# Nanobody variants against a Rubrobacteraceae monooxygenase

The target is antibiotic biosynthesis monooxygenase from Rubrobacteraceae.

Target sequence: MIAIFNSLPVKAGCEDEVVERFSGSRGNVQGFPGFVSMEVLKSEGEVLVITRWESREAFDGWVGSEEFKKAHSRGGAAELMSGRPKMSTFEVALERGPDGR

Starting nanobody, numbered sequentially along the chain: EVQLVESGGGVVQPGGSLRLSCAASGFTSRKYVDYWYRQAAGIERELIASITSGGSTNYVDSVKGRFTISRDNSENTMYLQMNSLRAEDTGLYYCAKVVFESEAPYNFYDDEEYWGQGTLVTVSS

Modelled complex:
Amino acid sequence: MIAIFNSLPVKAGCEDEVVERFSGSRGNVQGFPGFVSMEVLKSEGEVLVITRWESREAFDGWVGSEEFKKAHSRGGAAELMSGRPKMSTFEVALERGPDGR
Amino acid sequence: EVQLVESGGGVVQPGGSLRLSCAASGFTSRKYVDYWYRQAAGIERELIASITSGGSTNYVDSVKGRFTISRDNSENTMYLQMNSLRAEDTGLYYCAKVVFESEAPYNFYDDEEYWGQGTLVTVSS
Repeated sequence: MIAIFNSLPVKAGCEDEVVERFSGSRGNVQGFPGFVSMEVLKSEGEVLVITRWESREAFDGWVGSEEFKKAHSRGGAAELMSGRPKMSTFEVALERGPDGR
Repeated sequence: EVQLVESGGGVVQPGGSLRLSCAASGFTSRKYVDYWYRQAAGIERELIASITSGGSTNYVDSVKGRFTISRDNSENTMYLQMNSLRAEDTGLYYCAKVVFESEAPYNFYDDEEYWGQGTLVTVSS
């Protein structure tokens, strides 16, 4: 399982509006093969989008898909952003739930 | 701005091979995905292969094992090697590029979409 972090620098005071754009669910990412989860986190000046995928191949399949292209073919909300995003990729090496798993 | 020009189409017999090229003019430091689409007469364009700026490839089932997408960054050119061609591979082949800033499942940036003019591939005996 891998985790993909997209760190979005956001103009001060725009964090809630950026988060709200994910509530619309315009992309169909949650139905894509090998998708595990998405979390949208906010802090002052930043929105962090974390997705988890069963494999690197599943994530790469999403990026190369028609669904990704459709999500990225229309104009965005660049006026809300304060800088370029940073992506980081991690392998999930350890996971622990409430039952000590 | 980015402009895309396809070449390499032609007439070939079943079982033959062709190599398509998509030359891009212009430069971007942003992330992108390059695509090959094909369109048979009277049908909507279908995605057949893609390659990310990081080199990850994807194929639809109907071309896996027969087609190979690749890119030469020094020539700013994407390729589609088509082997074991069949009559159903006949169509107009387009390259496309989407330029983006993040892989998040929503577009916050001004992403750009570019298309070539198409190159015809005819597979007939």

All structures here are computer models, and their effects on binding are predicted rather than measured.

## 1. Ser102Met, Asp110Trp and Asp111Lys

In the binder's CDR3 loop, Ser102 rests on target Pro85, Asp110 grazes target Gly76, and Asp111 hydrogen-bonds to target His72. Replacing all three is predicted to weaken binding greatly. No reliable bound arrangement emerges, so added bulk and charge reversal are only possible causes.

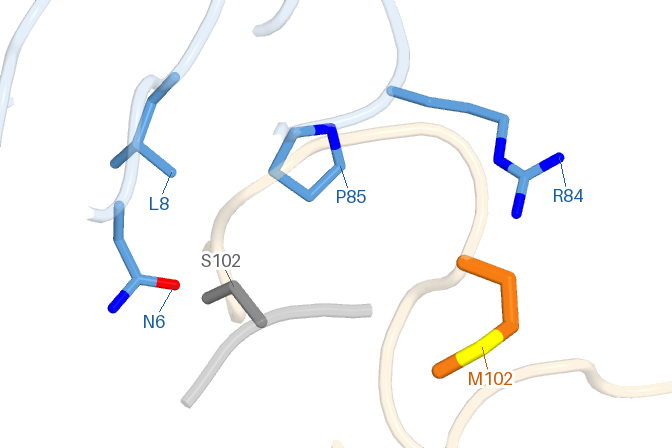
Ser102Met overlaid on the earlier pose, with the old side chain gray, the new one orange, and target Asn6, Leu8, Arg84 and Pro85 blue. Only one of the repeated predictions is pictured each time, with dashes for its possible hydrogen bonds; the discussion ignores those that don't recur across predictions.

## 2. Val33Lys

Val33 in CDR1 lightly brushes target Val63 and Gly64. Lysine is predicted to weaken binding sharply, and the variant cannot be placed with confidence. A long, charged side chain may fit poorly against this small nonpolar patch.

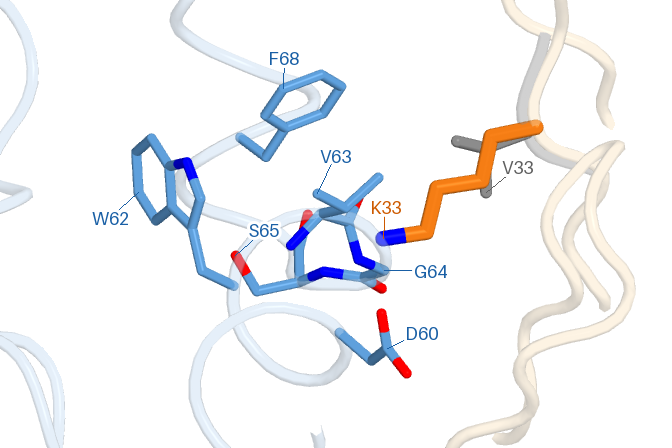
Val33Lys overlaid on the earlier pose, near target Val63, Gly64 and Phe68.

## 3. Ala104His

CDR3's Ala104 touches target Asn6 and Phe22, and its backbone hydrogen-bonds to target His72. With histidine, predicted binding is about the same, so alanine stays. The backbone bond survives and the ring also reaches target Leu8. There appears to be room here, but little reward for filling it.

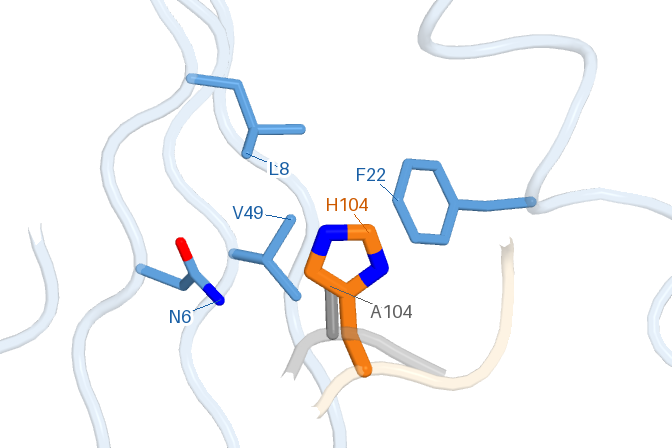
Ala104His beside target Asn6, Leu8, Phe22 and Val49.

## 4. Tyr106Pro

Tyr106 in CDR3 lies against target Arg21, Phe22 and Arg26. Proline is predicted to leave binding essentially unchanged and is not kept. Of those partners it retains only Phe22, suggesting that tyrosine's wider reach brings little net benefit.

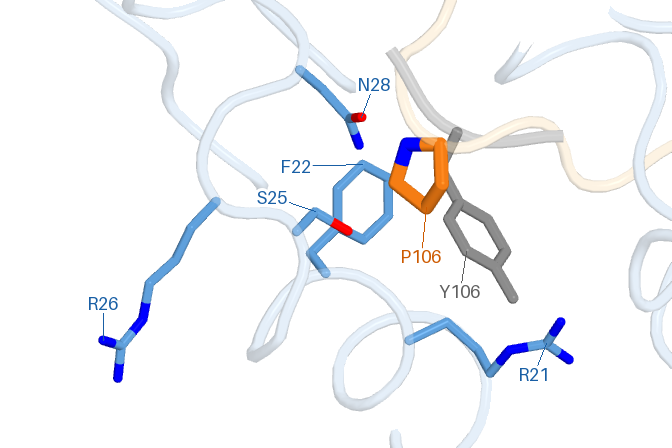
Tyr106Pro near target Arg21, Phe22 and Arg26.

## 5. Ala104Gly

This change removes the binder methyl group that meets target Asn6 and Phe22. It is predicted to strengthen binding, and the variant becomes the running best.

Glycine gives up that packing but keeps the backbone bond to target His72. Next door, binder Glu103 switches its backbone hydrogen bond from target Asn6 to Trp62. The same switch accompanies histidine, so the contacts do not explain the gain. Extra backbone freedom may help the loop settle.

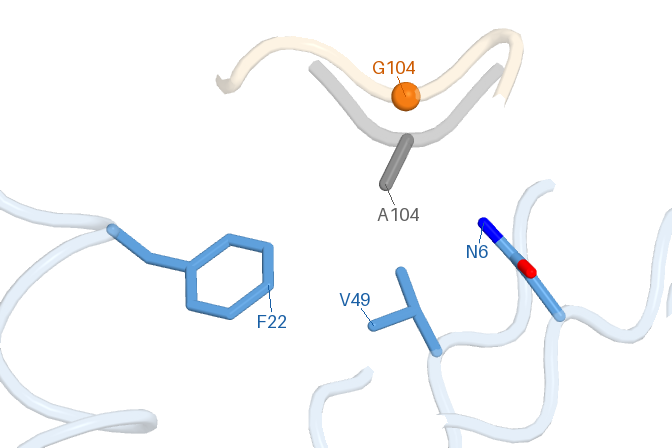
Ala104Gly beside target Asn6, Phe22 and Val49.

## 6. Glu103Thr, Asn107Met and Asp110Ser

In CDR3, Glu103 lies against target Phe59, Val63 and Met87. Binder Asn107 touches target His72 and Gly76 and hydrogen-bonds to the Arg74 backbone, while binder Asp110 skims target Gly76 to Ala78. Together the changes are predicted to weaken binding severely. Without a dependable model of the complex, none can be singled out.

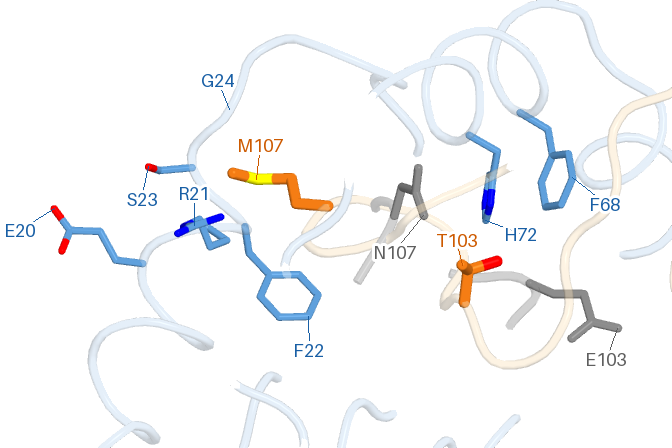
Glu103Thr and Asn107Met overlaid on the earlier pose, with target Arg21, Phe22, Phe68 and His72.

## 7. Tyr106Glu, Asn107Ser and Phe108Val

Binder Tyr106 now rests on target Phe22, and binder Asn107 sits by target His72, Arg74 and Gly76. Their neighbor Phe108 nestles among target Leu8, Val18, Arg21, Phe22, Ala77 and Met81. The combination is predicted to strengthen binding, and all three changes carry forward.

Glu106 keeps the Phe22 contact and hydrogen-bonds to the target's Arg26 backbone. Ser107 bonds through its own backbone to target Arg21 and Ala71. Val108 still reaches target Leu8, Phe22 and Met81. Better hydrogen bonding around a preserved hydrophobic contact may be responsible, though this variant cannot apportion the credit.

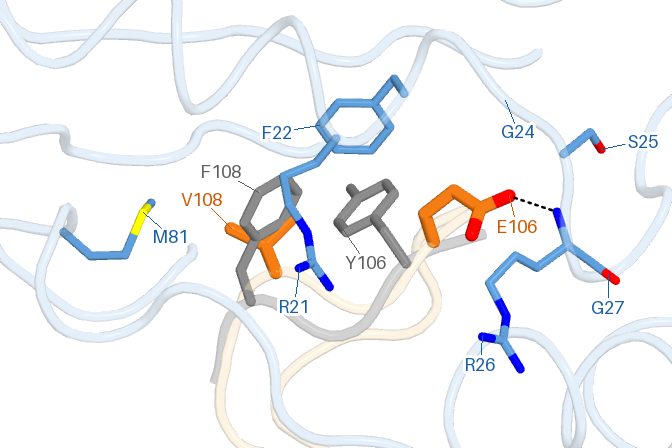
Phe108Val and Tyr106Glu with target Arg21, Phe22, Arg26 and Met81.

## 8. Glu106Tyr

Binder Glu106, which contacts target Phe22 and the Arg26 backbone, returns to tyrosine. This reversal alone is predicted to weaken binding greatly. Tyrosine still meets Phe22 but lacks the hydrogen bond. Glutamate therefore matters in this loop, perhaps through both that bond and a charge suited to the target's nearby arginines.

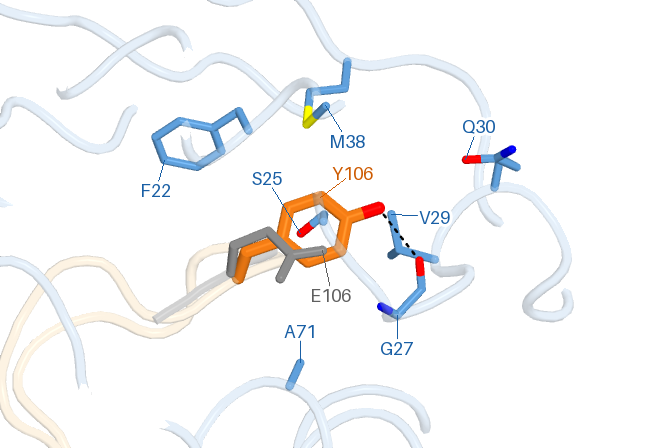
Glu106Tyr near target Phe22, Ser25 and Gly27.

## 9. Glu103Leu

Binder Glu103 lies across target Phe59, Val63, Phe68 and Met87. Leucine is predicted to weaken binding by a wide margin. It holds only Phe68 and Met87, and binder Tyr37 loses its hydrogen bond to target Glu66. A hydrophobic side chain apparently is not enough for a hydrophobic patch if it sits poorly there.

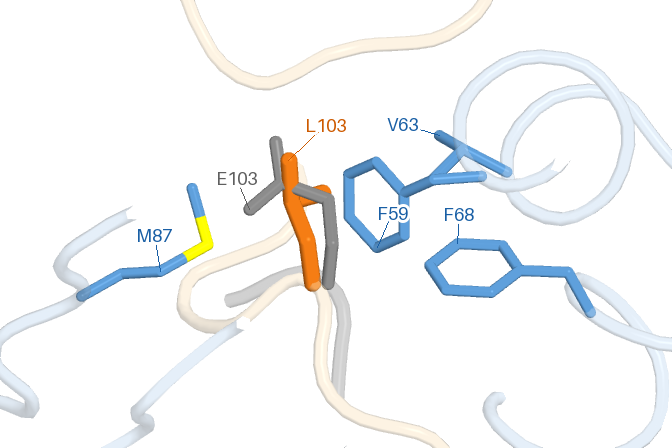
Glu103Leu against target Phe59, Val63, Phe68 and Met87.

## 10. Gly104Ala, Glu106Tyr and Ser107Asn

Three binder positions revert to their starting residues. Beforehand, Gly104 hydrogen-bonds to target His72, Glu106 to target Arg26, and Ser107 to target Arg21 and Ala71. The reversions are predicted to weaken binding substantially.

Ala104 adds packing, Asn107 trades the Ala71 bond for bonds to target His72 and Arg74, and binder Pro105 leaves target Phe22. Tyr106 does bond to the Arg26 backbone here, hinting that this bond is not all that glutamate offers.

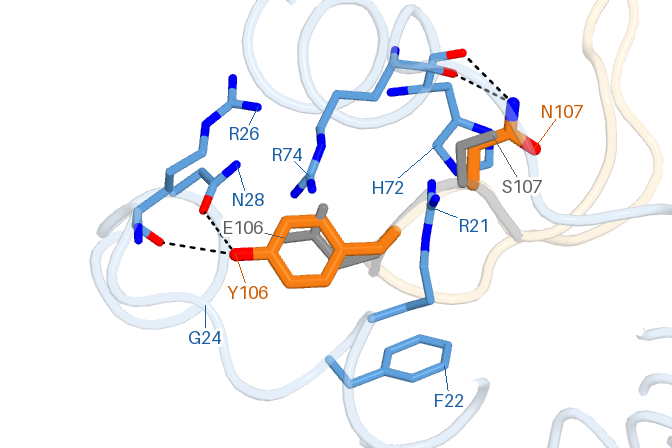
Glu106Tyr and Ser107Asn with target Arg21, Arg26, His72 and Arg74.

## 11. Glu103Leu, Glu106Tyr and Ser107Asn

These changes replace binder Glu103 on the target's Phe59 patch, Glu106 at target Phe22 and Arg26, and Ser107 at target Arg21 and Ala71. Binding is predicted to weaken drastically, with no trustworthy pose to inspect. This agrees with the separate results for Glu103Leu and Glu106Tyr, but leaves the effect of Ser107Asn unknown.

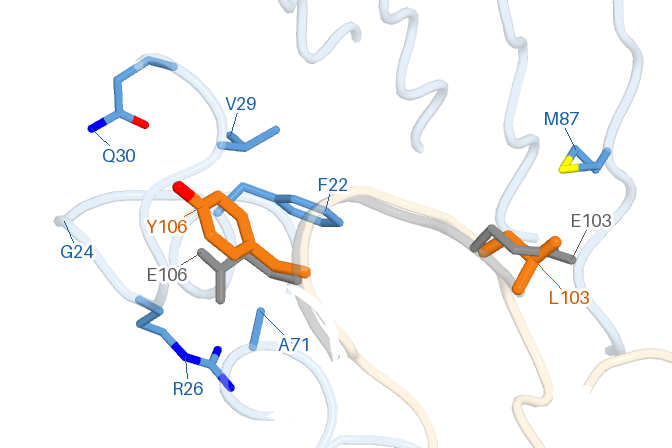
Glu106Tyr and Glu103Leu with target Phe22, Arg26 and Met87.

## 12. Ser102Gly

In the running best, binder Ser102 hydrogen-bonds to target Asn6 and leans on target Pro85. Removing its side chain is predicted to weaken binding. Glycine makes only glancing contact with target Phe68, His72 and Pro85, so the lost bond and packing probably account for the decline.

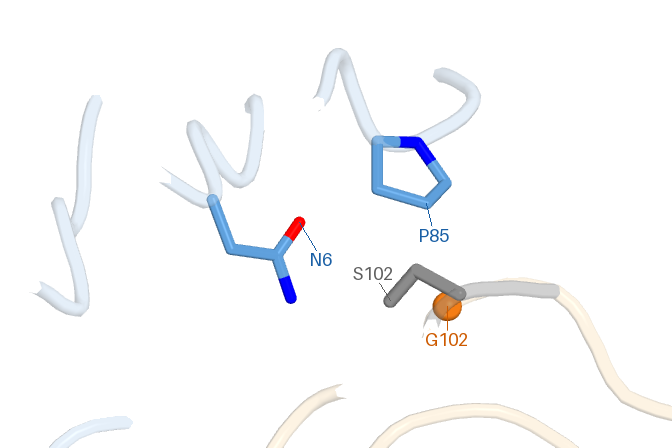
Ser102Gly beside target Asn6 and Pro85.

## 13. Tyr35Glu

CDR1's Tyr35 lies along target Lys69. Glutamate is predicted to weaken binding greatly, and the binder's placement becomes uncertain. An aromatic ring can cover lysine's hydrocarbon stem, a role that an opposite charge may be unable to fill.

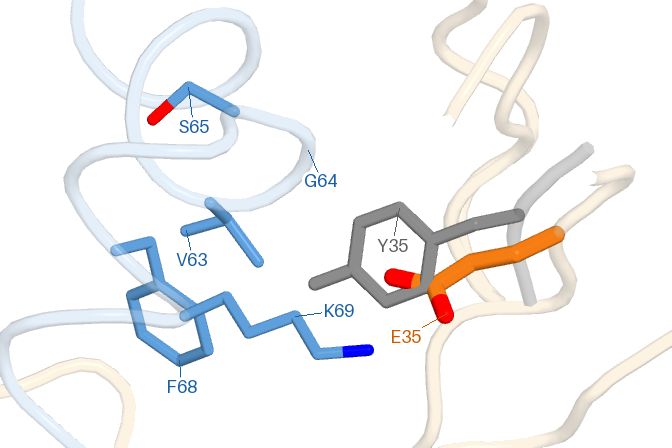
Tyr35Glu near target Ser65, Phe68 and Lys69.

## 14. Val98Asp

Val98, early in CDR3, touches target Lys69 and His72. The change is predicted to weaken binding. Aspartate forms a salt bridge with Lys69 but loses His72, and binder Glu113 lets go of target Ser73. The new bridge may not repay those losses and the cost of stripping water from a carboxylate.

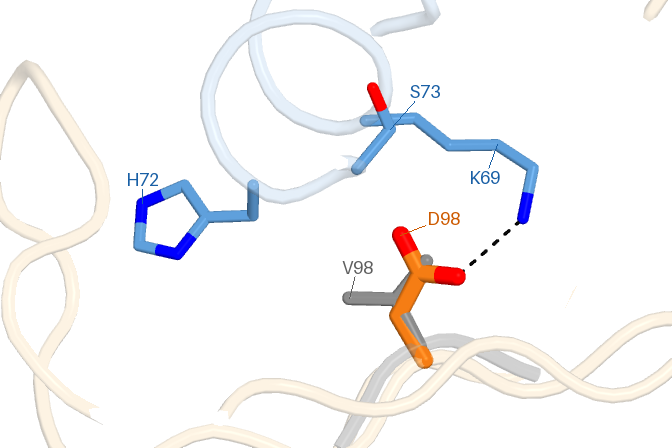
Val98Asp with target Lys69, His72 and Ser73.

## 15. Lys31Phe, Glu103Leu and Gly104Ala

Lys31 in CDR1 scarcely reaches target Met87. Binder Glu103 covers target Phe59, Val63, Phe68 and Met87, while binder Gly104 bonds to target His72. This set is predicted to strengthen binding and gives the new running best.

Phe31 settles against Met87, Leu103 spans the whole patch that glutamate covered, and Ala104 regains target Asn6 and Phe22. Leucine alone was strongly unfavorable, so one or both companions may help seat it, or may simply outweigh its cost.

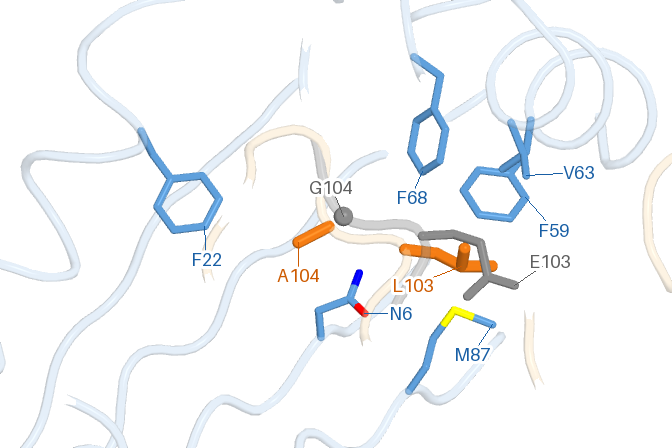
Glu103Leu and Gly104Ala with target Asn6, Phe22, Phe59, Val63, Phe68 and Met87.

## 16. Val98Trp, Leu103Thr and Tyr109Ile

Within CDR3, Val98 meets target Lys69 and Leu103 covers the hydrophobic patch. Binder Tyr109 rests on target Met81 and Pro85 and hydrogen-bonds to the Gly83 backbone. The variant is predicted to weaken binding severely.

Trp98 adds contact with target Phe68 and His72. Thr103 bonds to target Asn6 but leaves Phe68, Ile109 lacks the Gly83 bond, and binder Glu106 loses its bond to target Arg26. Any of these losses, or tryptophan's bulk, could contribute.

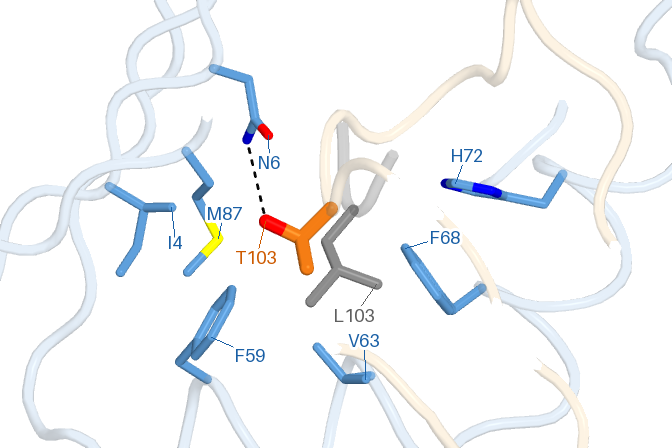
Leu103Thr near target Asn6, Phe59, Val63, Phe68 and Met87.

## 17. Pro105Ile

CDR3's Pro105 sits among target Val29, Met38, Val49 and Thr51. Isoleucine is predicted to weaken binding sharply. It exchanges Val49 for target Trp62, while binder Phe31 slips off target Met87 and binder Leu103 off target Val63. Proline's rigid ring probably shapes the loop as well as filling the pocket.

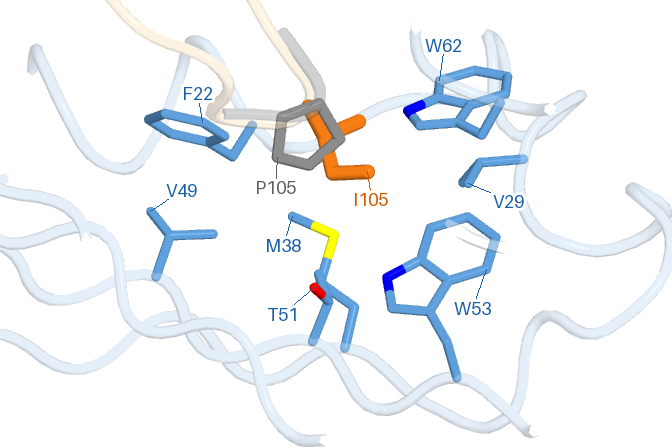
Pro105Ile among target Val29, Met38, Val49, Thr51 and Trp62.

## 18. Glu113Arg

Glu113, late in CDR3, forms a salt bridge with target Lys69. Reversing its charge is predicted to weaken binding. Arginine finds no lasting partner, plausibly because the lysine repels it, and new hydrogen bonds around CDR2 do not appear to compensate.

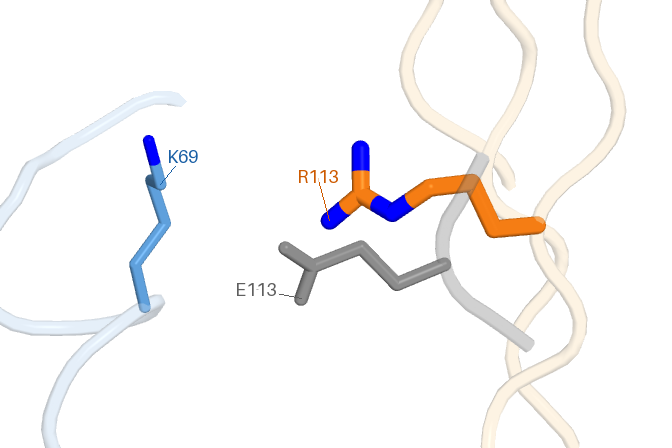
Glu113Arg and target Lys69.

## The resulting design

Variant 15 is the overall best and is predicted to bind far more strongly than the start. It carries Lys31Phe, Glu103Leu, Tyr106Glu, Asn107Ser and Phe108Val, with position 104 back at alanine.

Final sequence: EVQLVESGGGVVQPGGSLRLSCAASGFTSRFYVDYWYRQAAGIERELIASITSGGSTNYVDSVKGRFTISRDNSENTMYLQMNSLRAEDTGLYYCAKVVFESLAPESVYDDEEYWGQGTLVTVSS

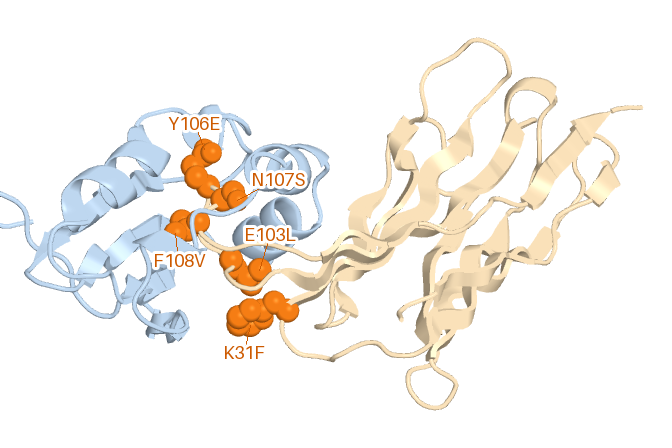
The final complex, with the target pale blue, the binder pale orange, and side chains that differ from the start as orange spheres.

## What this target wants from a binder

The predictions favor an interface carried by CDR3, with compact nonpolar side chains on the target's hydrophobic surfaces. Binder Pro105 sits by target Val29 and Met38, Val108 by target Leu8 and Met81, and Leu103 by target Phe59 and Met87. That leucine is favored only in the variant that also has Phe31 and Ala104. A small residue suffices at position 104.

Among the binder's polar residues, the predictions support glutamate at 106 and serine at 102. Its Ser107, Tyr109 and Asp111 also supply hydrogen bonds, though none is tested alone. Target Lys69 is best met by an aromatic residue at binder position 35, a small hydrophobic one at 98 and an acid at 113.

The predictions argue against lysine at binder position 33, acids at 35 or 98, a positive charge at 113, restoring tyrosine at 106, and trading Pro105 for a bulkier, more flexible residue.